Interviewer: The target is a gamma-glutamylcyclotransferase family protein from Gemmataceae: MKWLFVYGSLRRGQENHHWLAGQRFQGEAVTRKCYRLVQHAGYPALVVAKSEQEAQTIAGEVWEVTEECLAALDAFEEVPRLYVRQSVCLADSWPQEVEAYFLSPQQADWAAGNKMPQGKSAKSV

The starting minibinder is: SEEERARRAADVTTAYLVLRRAADRAAETDPERGDRILEQAHALRKGGGKLSEEGLREFRRVLRSGRYDEADLEAIREIIRAQ

Here is the predicted structure of the unmutated complex.
Amino acid sequence: MKWLFVYGSLRRGQENHHWLAGQRFQGEAVTRKCYRLVQHAGYPALVVAKSEQEAQTIAGEVWEVTEECLAALDAFEEVPRLYVRQSVCLADSWPQEVEAYFLSPQQADWAAGNKMPQGKSAKSV
Amino acid sequence: SEEERARRAADVTTAYLVLRRAADRAAETDPERGDRILEQAHALRKGGGKLSEEGLREFRRVLRSGRYDEADLEAIREIIRAQ
Repeated sequence: MKWLFVYGSLRRGQENHHWLAGQRFQGEAVTRKCYRLVQHAGYPALVVAKSEQEAQTIAGEVWEVTEECLAALDAFEEVPRLYVRQSVCLADSWPQEVEAYFLSPQQADWAAGNKMPQGKSAKSV
Repeated sequence: SEEERARRAADVTTAYLVLRRAADRAAETDPERGDRILEQAHALRKGGGKLSEEGLREFRRVLRSGRYDEADLEAIREIIRAQ
């Protein structure tokens, strides 16, 4: 069993919540002020904030999920190309380590507008 | 209807797989573009068939490419039509 923080379309009442069918709701949660939500193809995606000025607290839900459910979610979220699953710092204590889907490092670099001089395709956008 | 929902779900699945393949092909020469297309494929499936303007542009490119069989192209046409 793993503990997962969800903050977007997987939440109760949201369009993809059915992926959590049969899993155990543990409670509402809020992250520590370490992260930022970016828009990624019209959906919110979690990234680590680069400074305290841009950092936010993010509201969501904690779910206890089976390894089977987690494997299906990883495929749905296109792990590891689009998202990665890693530990998330929540404001309150939870009985186990809690993970969340974060935008992959490569996607986070693009979302931040980090245009390296050696990049072939992104030099003027 | 239940039949219409099943047909839409099948069309979304087909369109997703086509976009995912297009993303892989684009990534062979342009990894950033490949990732942008994959992002659109993911958003399509996550949104149950809804497309952004960028997603619409990628689908129209797929339709013009001549690279996909007619069954795949018909699923894409239905997704575009439903917007």

Designer: All structures and outcomes here are computed rather than measured, and real binding may differ.

Interviewer: What happens to binding with the binder mutations R20E/D35G/E39D/Q40A?

Designer: It is predicted to go down. A charge reverses in helix 1, and three side chains shrink in helix 2. Neither this variant nor the start docks reliably, so contacts cannot explain the drop.

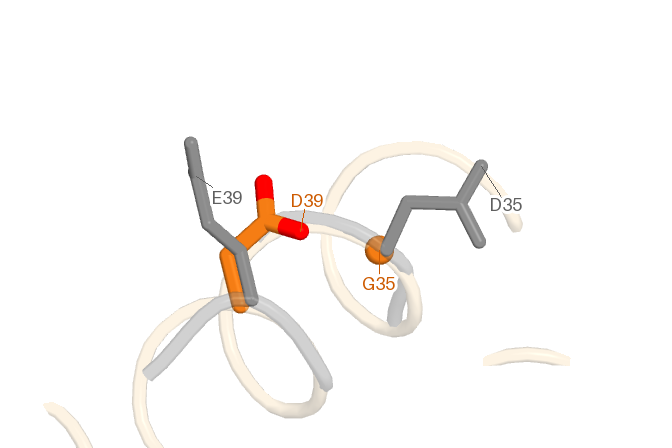
E39D and D35G, with old side chains gray and new ones orange; target residues, otherwise blue, are too distant to appear. Each close-up shows one of several predicted models, with close polar atoms joined by dashes; the text goes by what most predictions agree on, which may be fewer bonds.

Interviewer: Is R20Q/K46Y worth synthesizing for tighter binding?

Designer: No, it is expected to bind worse. The binder trades two positive charges for a neutral amide and an aromatic ring, and its placement stays uncertain.

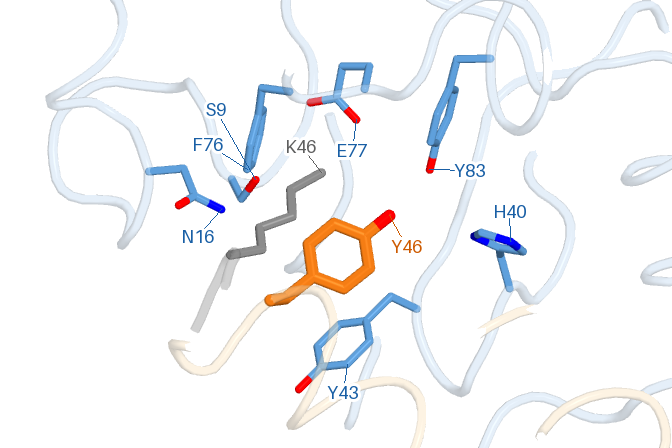
K46Y, with target residues including Asn16, Tyr43, Phe76 and Glu77.

Interviewer: Does E32R/L38E weaken or strengthen the association?

Designer: It weakens it, in the prediction. In helix 2, one charge flips and a hydrophobic leucine becomes acidic. Losing nonpolar surface might hurt, but no trustworthy contacts support that guess.

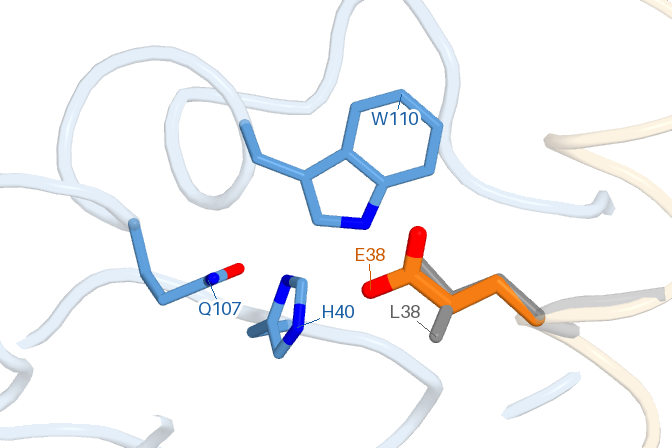
L38E, with target His40, Gln107 and Trp110.

Interviewer: Does E39I/A43L gain or lose affinity against the running best?

Designer: Neither; modelled affinity is about the same. Helix 2 becomes more hydrophobic without settling on a site, and the start remains the running best.

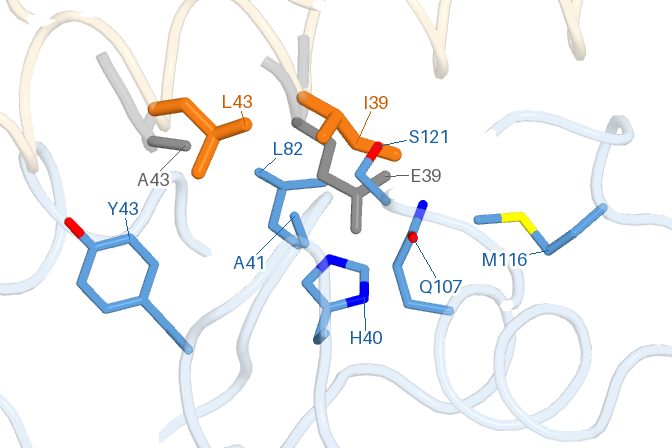
E39I and A43L, with target residues including His40, Ala41 and Tyr43.

Interviewer: Would A43F/R45P make a stronger or weaker binder?

Designer: Weaker, as computed. Phenylalanine adds bulk, and proline, which lacks a backbone hydrogen bond donor, may distort helix 2. The docking is too uncertain to say more.

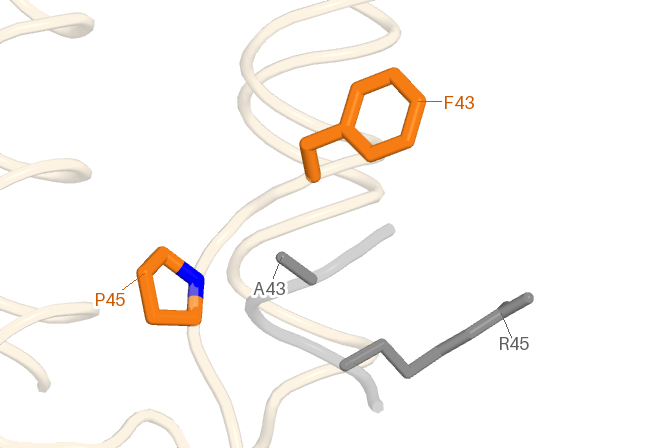
R45P and A43F, with no target residue close enough to draw.

Interviewer: What happens to binding with E32D/H42R?

Designer: Predicted binding falls. One acidic side chain shortens, and a compact histidine ring gives way to a long, positive arginine. No clear binding mode emerges.

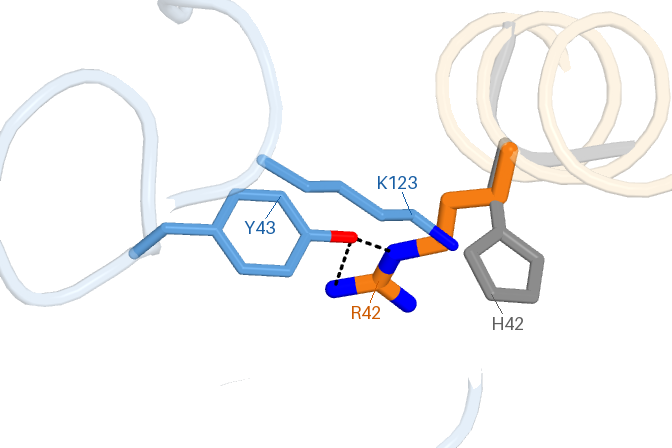
H42R, with target Tyr43 and Lys123.

Interviewer: Is R36I/K46N worth making?

Designer: No, it is modelled as a poorer binder. Helix 2 loses two positive charges, and asparagine is a weak helix former, though I have no dependable interface to interpret.

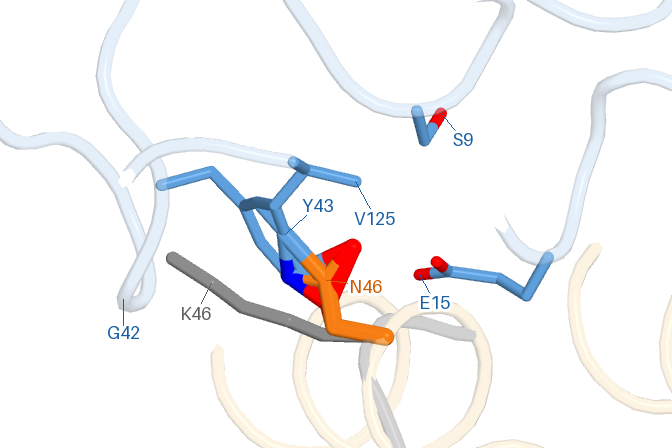
K46N, with target residues including Ser9, Glu15 and Tyr43.

Interviewer: Does R36L/H42L strengthen or weaken the association?

Designer: It is expected to weaken it. Leucine suits helices but cannot make the side-chain hydrogen bonds of arginine or histidine. Whether that matters is unclear while the docking remains unresolved.

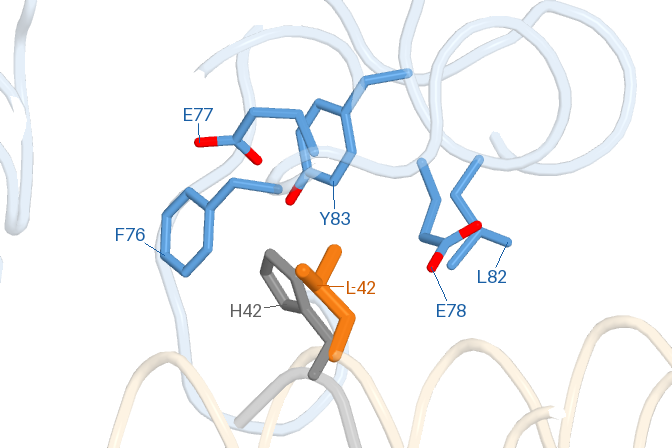
H42L, with target residues including Glu77, Glu78 and Leu82.

Interviewer: Does R36N/L38A gain or lose affinity?

Designer: It loses predicted affinity. Both helix 2 side chains shrink, giving up a charge and some hydrophobic surface, and the binder still has no definite position.

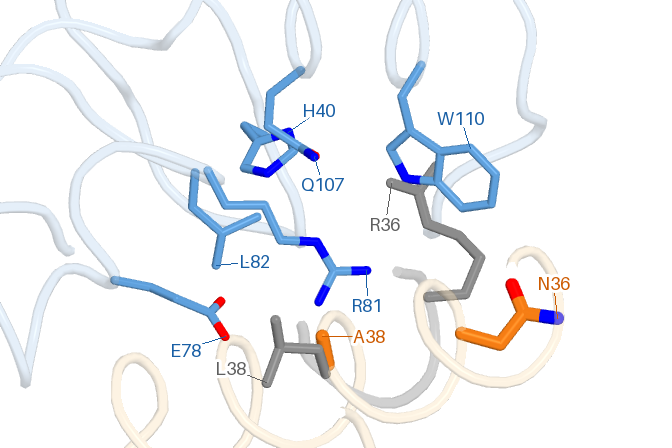
L38A and R36N, with target residues including Glu78, Arg81 and Leu82.

Interviewer: Would you call R20V/K46D stronger or weaker?

Designer: Weaker, by prediction. Helix 1 takes a branched valine and helix 2 an aspartate, making the binder more negative. The structure is too doubtful to supply a cause.

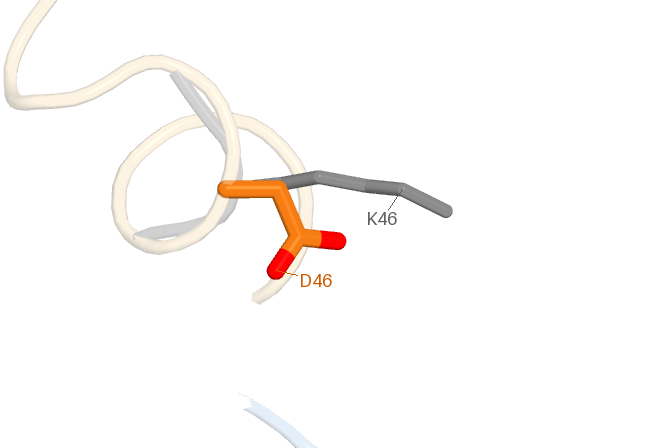
K46D, with no target residue within drawing range.

Interviewer: What does H42V/K46Y do to binding?

Designer: Computed binding goes down. Helix 2 trades two polar side chains for more hydrophobic ones, without convincing contacts. Both trials containing K46Y fare worse, but neither tests it alone.

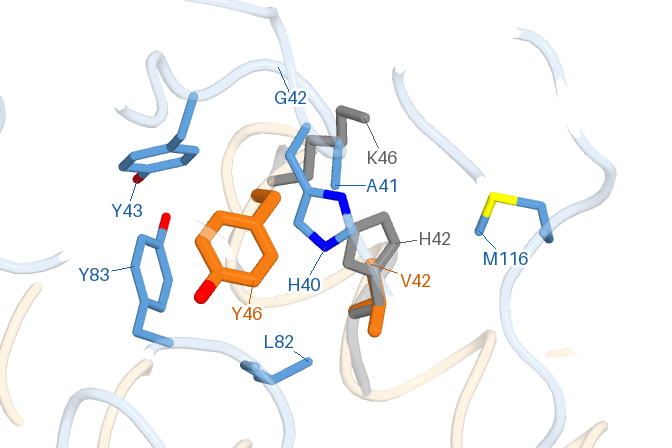
K46Y and H42V, with target residues including His40, Tyr43 and Leu82.

Interviewer: Is D24Y/H42R worth synthesizing?

Designer: No, it is predicted to bind worse. An aromatic ring replaces an acid in helix 1, and arginine again replaces histidine. No reliable complex explains the result, and the start is still the running best.

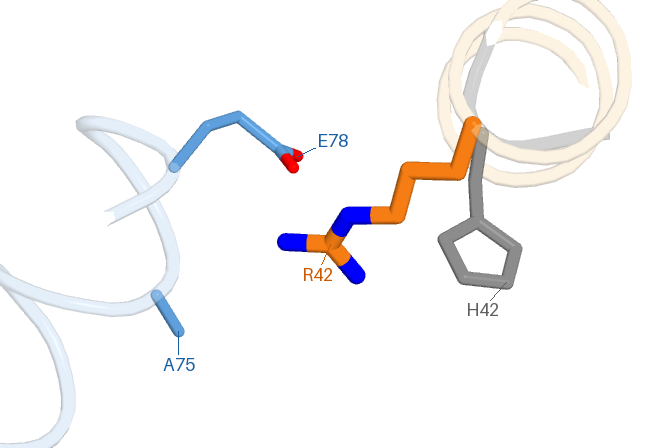
H42R, with target Ala75 and Glu78.

Interviewer: Does P31E/D35S/Q40V/G47S weaken or strengthen the association?

Designer: It strengthens it greatly in the prediction, and becomes the running best. With these helix 2 mutations, the previously unplaced binder takes a well-defined position. Its Ser35 hydrogen bonds to target Gln107 and rests against target Trp110, which binder Glu31 just grazes. Binder Ser47 makes a backbone hydrogen bond to target Tyr43, while binder Val40 has no lasting contact.

A small, neutral serine may fit beside tryptophan better than a charged aspartate, and replacing proline and glycine may alter the helix ends. The mutations arrive together, so none can take the credit.

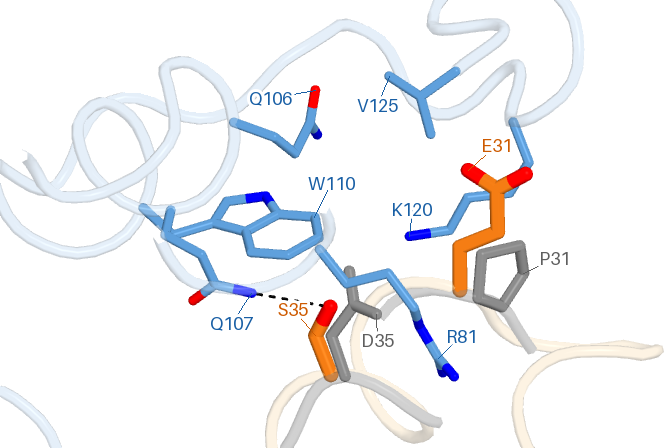
D35S and P31E, with target residues including Gln106, Gln107 and Trp110.

Interviewer: Does S35K/H42R gain or lose affinity against that running best?

Designer: It loses a great deal of modelled affinity, along with the defined docking. In the running best, Ser35 meets target Gln107 and Trp110, while binder His42 hydrogen bonds to target Glu77 and nestles against target Glu77, Glu78 and Leu82. Arginine might seem suited to those acids, but longer side chains may crowd either site. Either mutation could be responsible, and neither is kept.

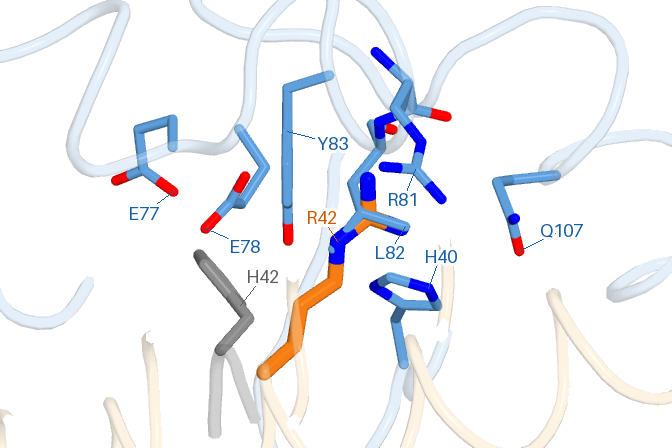
H42R, overlaid on the earlier design's pose, with target residues including Glu77, Glu78 and Leu82.

Interviewer: Would E39I/E74R give a stronger or weaker binder?

Designer: Stronger, as predicted, and both mutations carry forward. Binder Glu39 lies against target His40, hydrogen bonds to it, and touches target Gln107. Ile39 gives up that bond and sits against target His40 and Ala41, whose ring and methyl group plausibly suit a nonpolar neighbour.

Binder position 74, in helix 4, makes no persistent target contact before or after, though its charge reversal could contribute. E39I brings no gain alongside A43L in the starting design, so any benefit may depend on context.

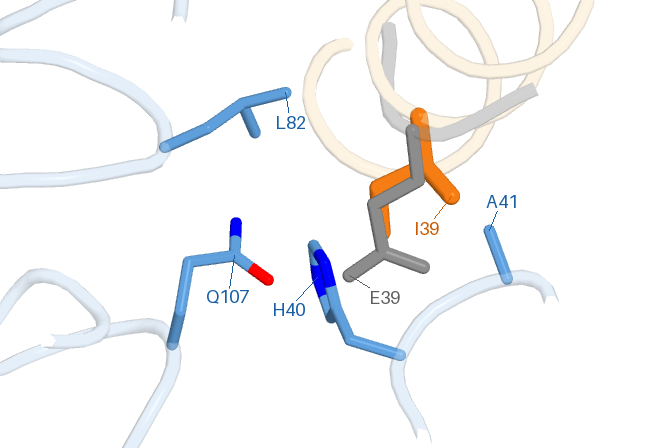
E39I, with target His40, Ala41, Leu82 and Gln107.

Interviewer: What happens to binding with R25E/A27Y?

Designer: It is expected to go up, making this the running best. In helix 1, binder Ala27 only brushes target Arg81, whereas Tyr27 lies against it, and aromatic rings often pair well with arginine. Binder position 25 stays out of regular contact, and binder Glu32 loses its packing with target Trp110. The tyrosine may outweigh that loss, but its effect is not separated from R25E.

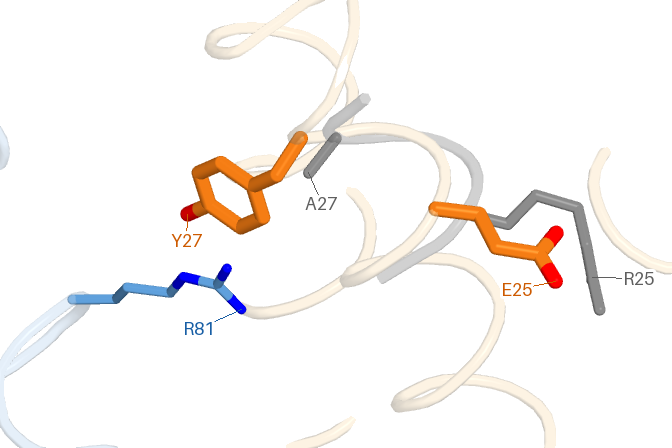
A27Y and R25E, with target Arg81.

Interviewer: Which design is best overall?

Designer: The one carrying R25E/A27Y/P31E/D35S/E39I/Q40V/G47S/E74R, predicted to bind far better than the start: SEEERARRAADVTTAYLVLRRAADEAYETDEERGSRILIVAHALRKSGGKLSEEGLREFRRVLRSGRYDEADLRAIREIIRAQ

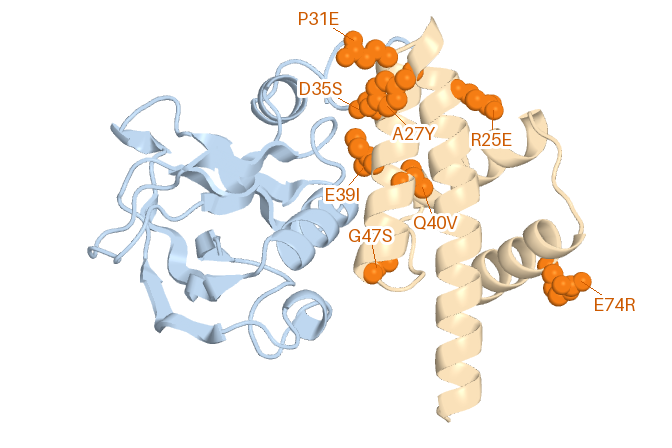
The whole final complex, with the target pale blue, the binder pale orange and the mutated side chains as orange spheres.

Interviewer: What does this target want from a binder?

Designer: The predictions favor complementary charges and ring packing around target Glu77, Glu78 and Arg81. From binder helix 1, Tyr16 hydrogen bonds to target Glu78, and Arg20 forms a salt bridge with it despite lying near positive target Arg81. That arginine pairs with the binder's acidic Asp24 and aromatic Tyr27.

On binder helix 2, they favor hydrophobic Leu38 against target Glu78, Arg81 and Leu82, and compact His42 bonding to target Glu77. The binder's positive Arg45 and Lys46 form salt bridges with target Glu78 and Glu77 respectively, and both lean on target Phe76. Around these, binder Glu31 and small, polar Ser35 bond to target Gln106 and Gln107, nonpolar binder Ile39 covers target His40, and binder Ser47 makes its backbone bond to target Tyr43.

The predictions argue against placing long, positive side chains at binder positions 35 and 42 together, and suggest caution in stripping the charges at 20, 24, 45 and 46 or the leucine at 38. Every trial combines mutations, so these preferences for individual positions remain inferences.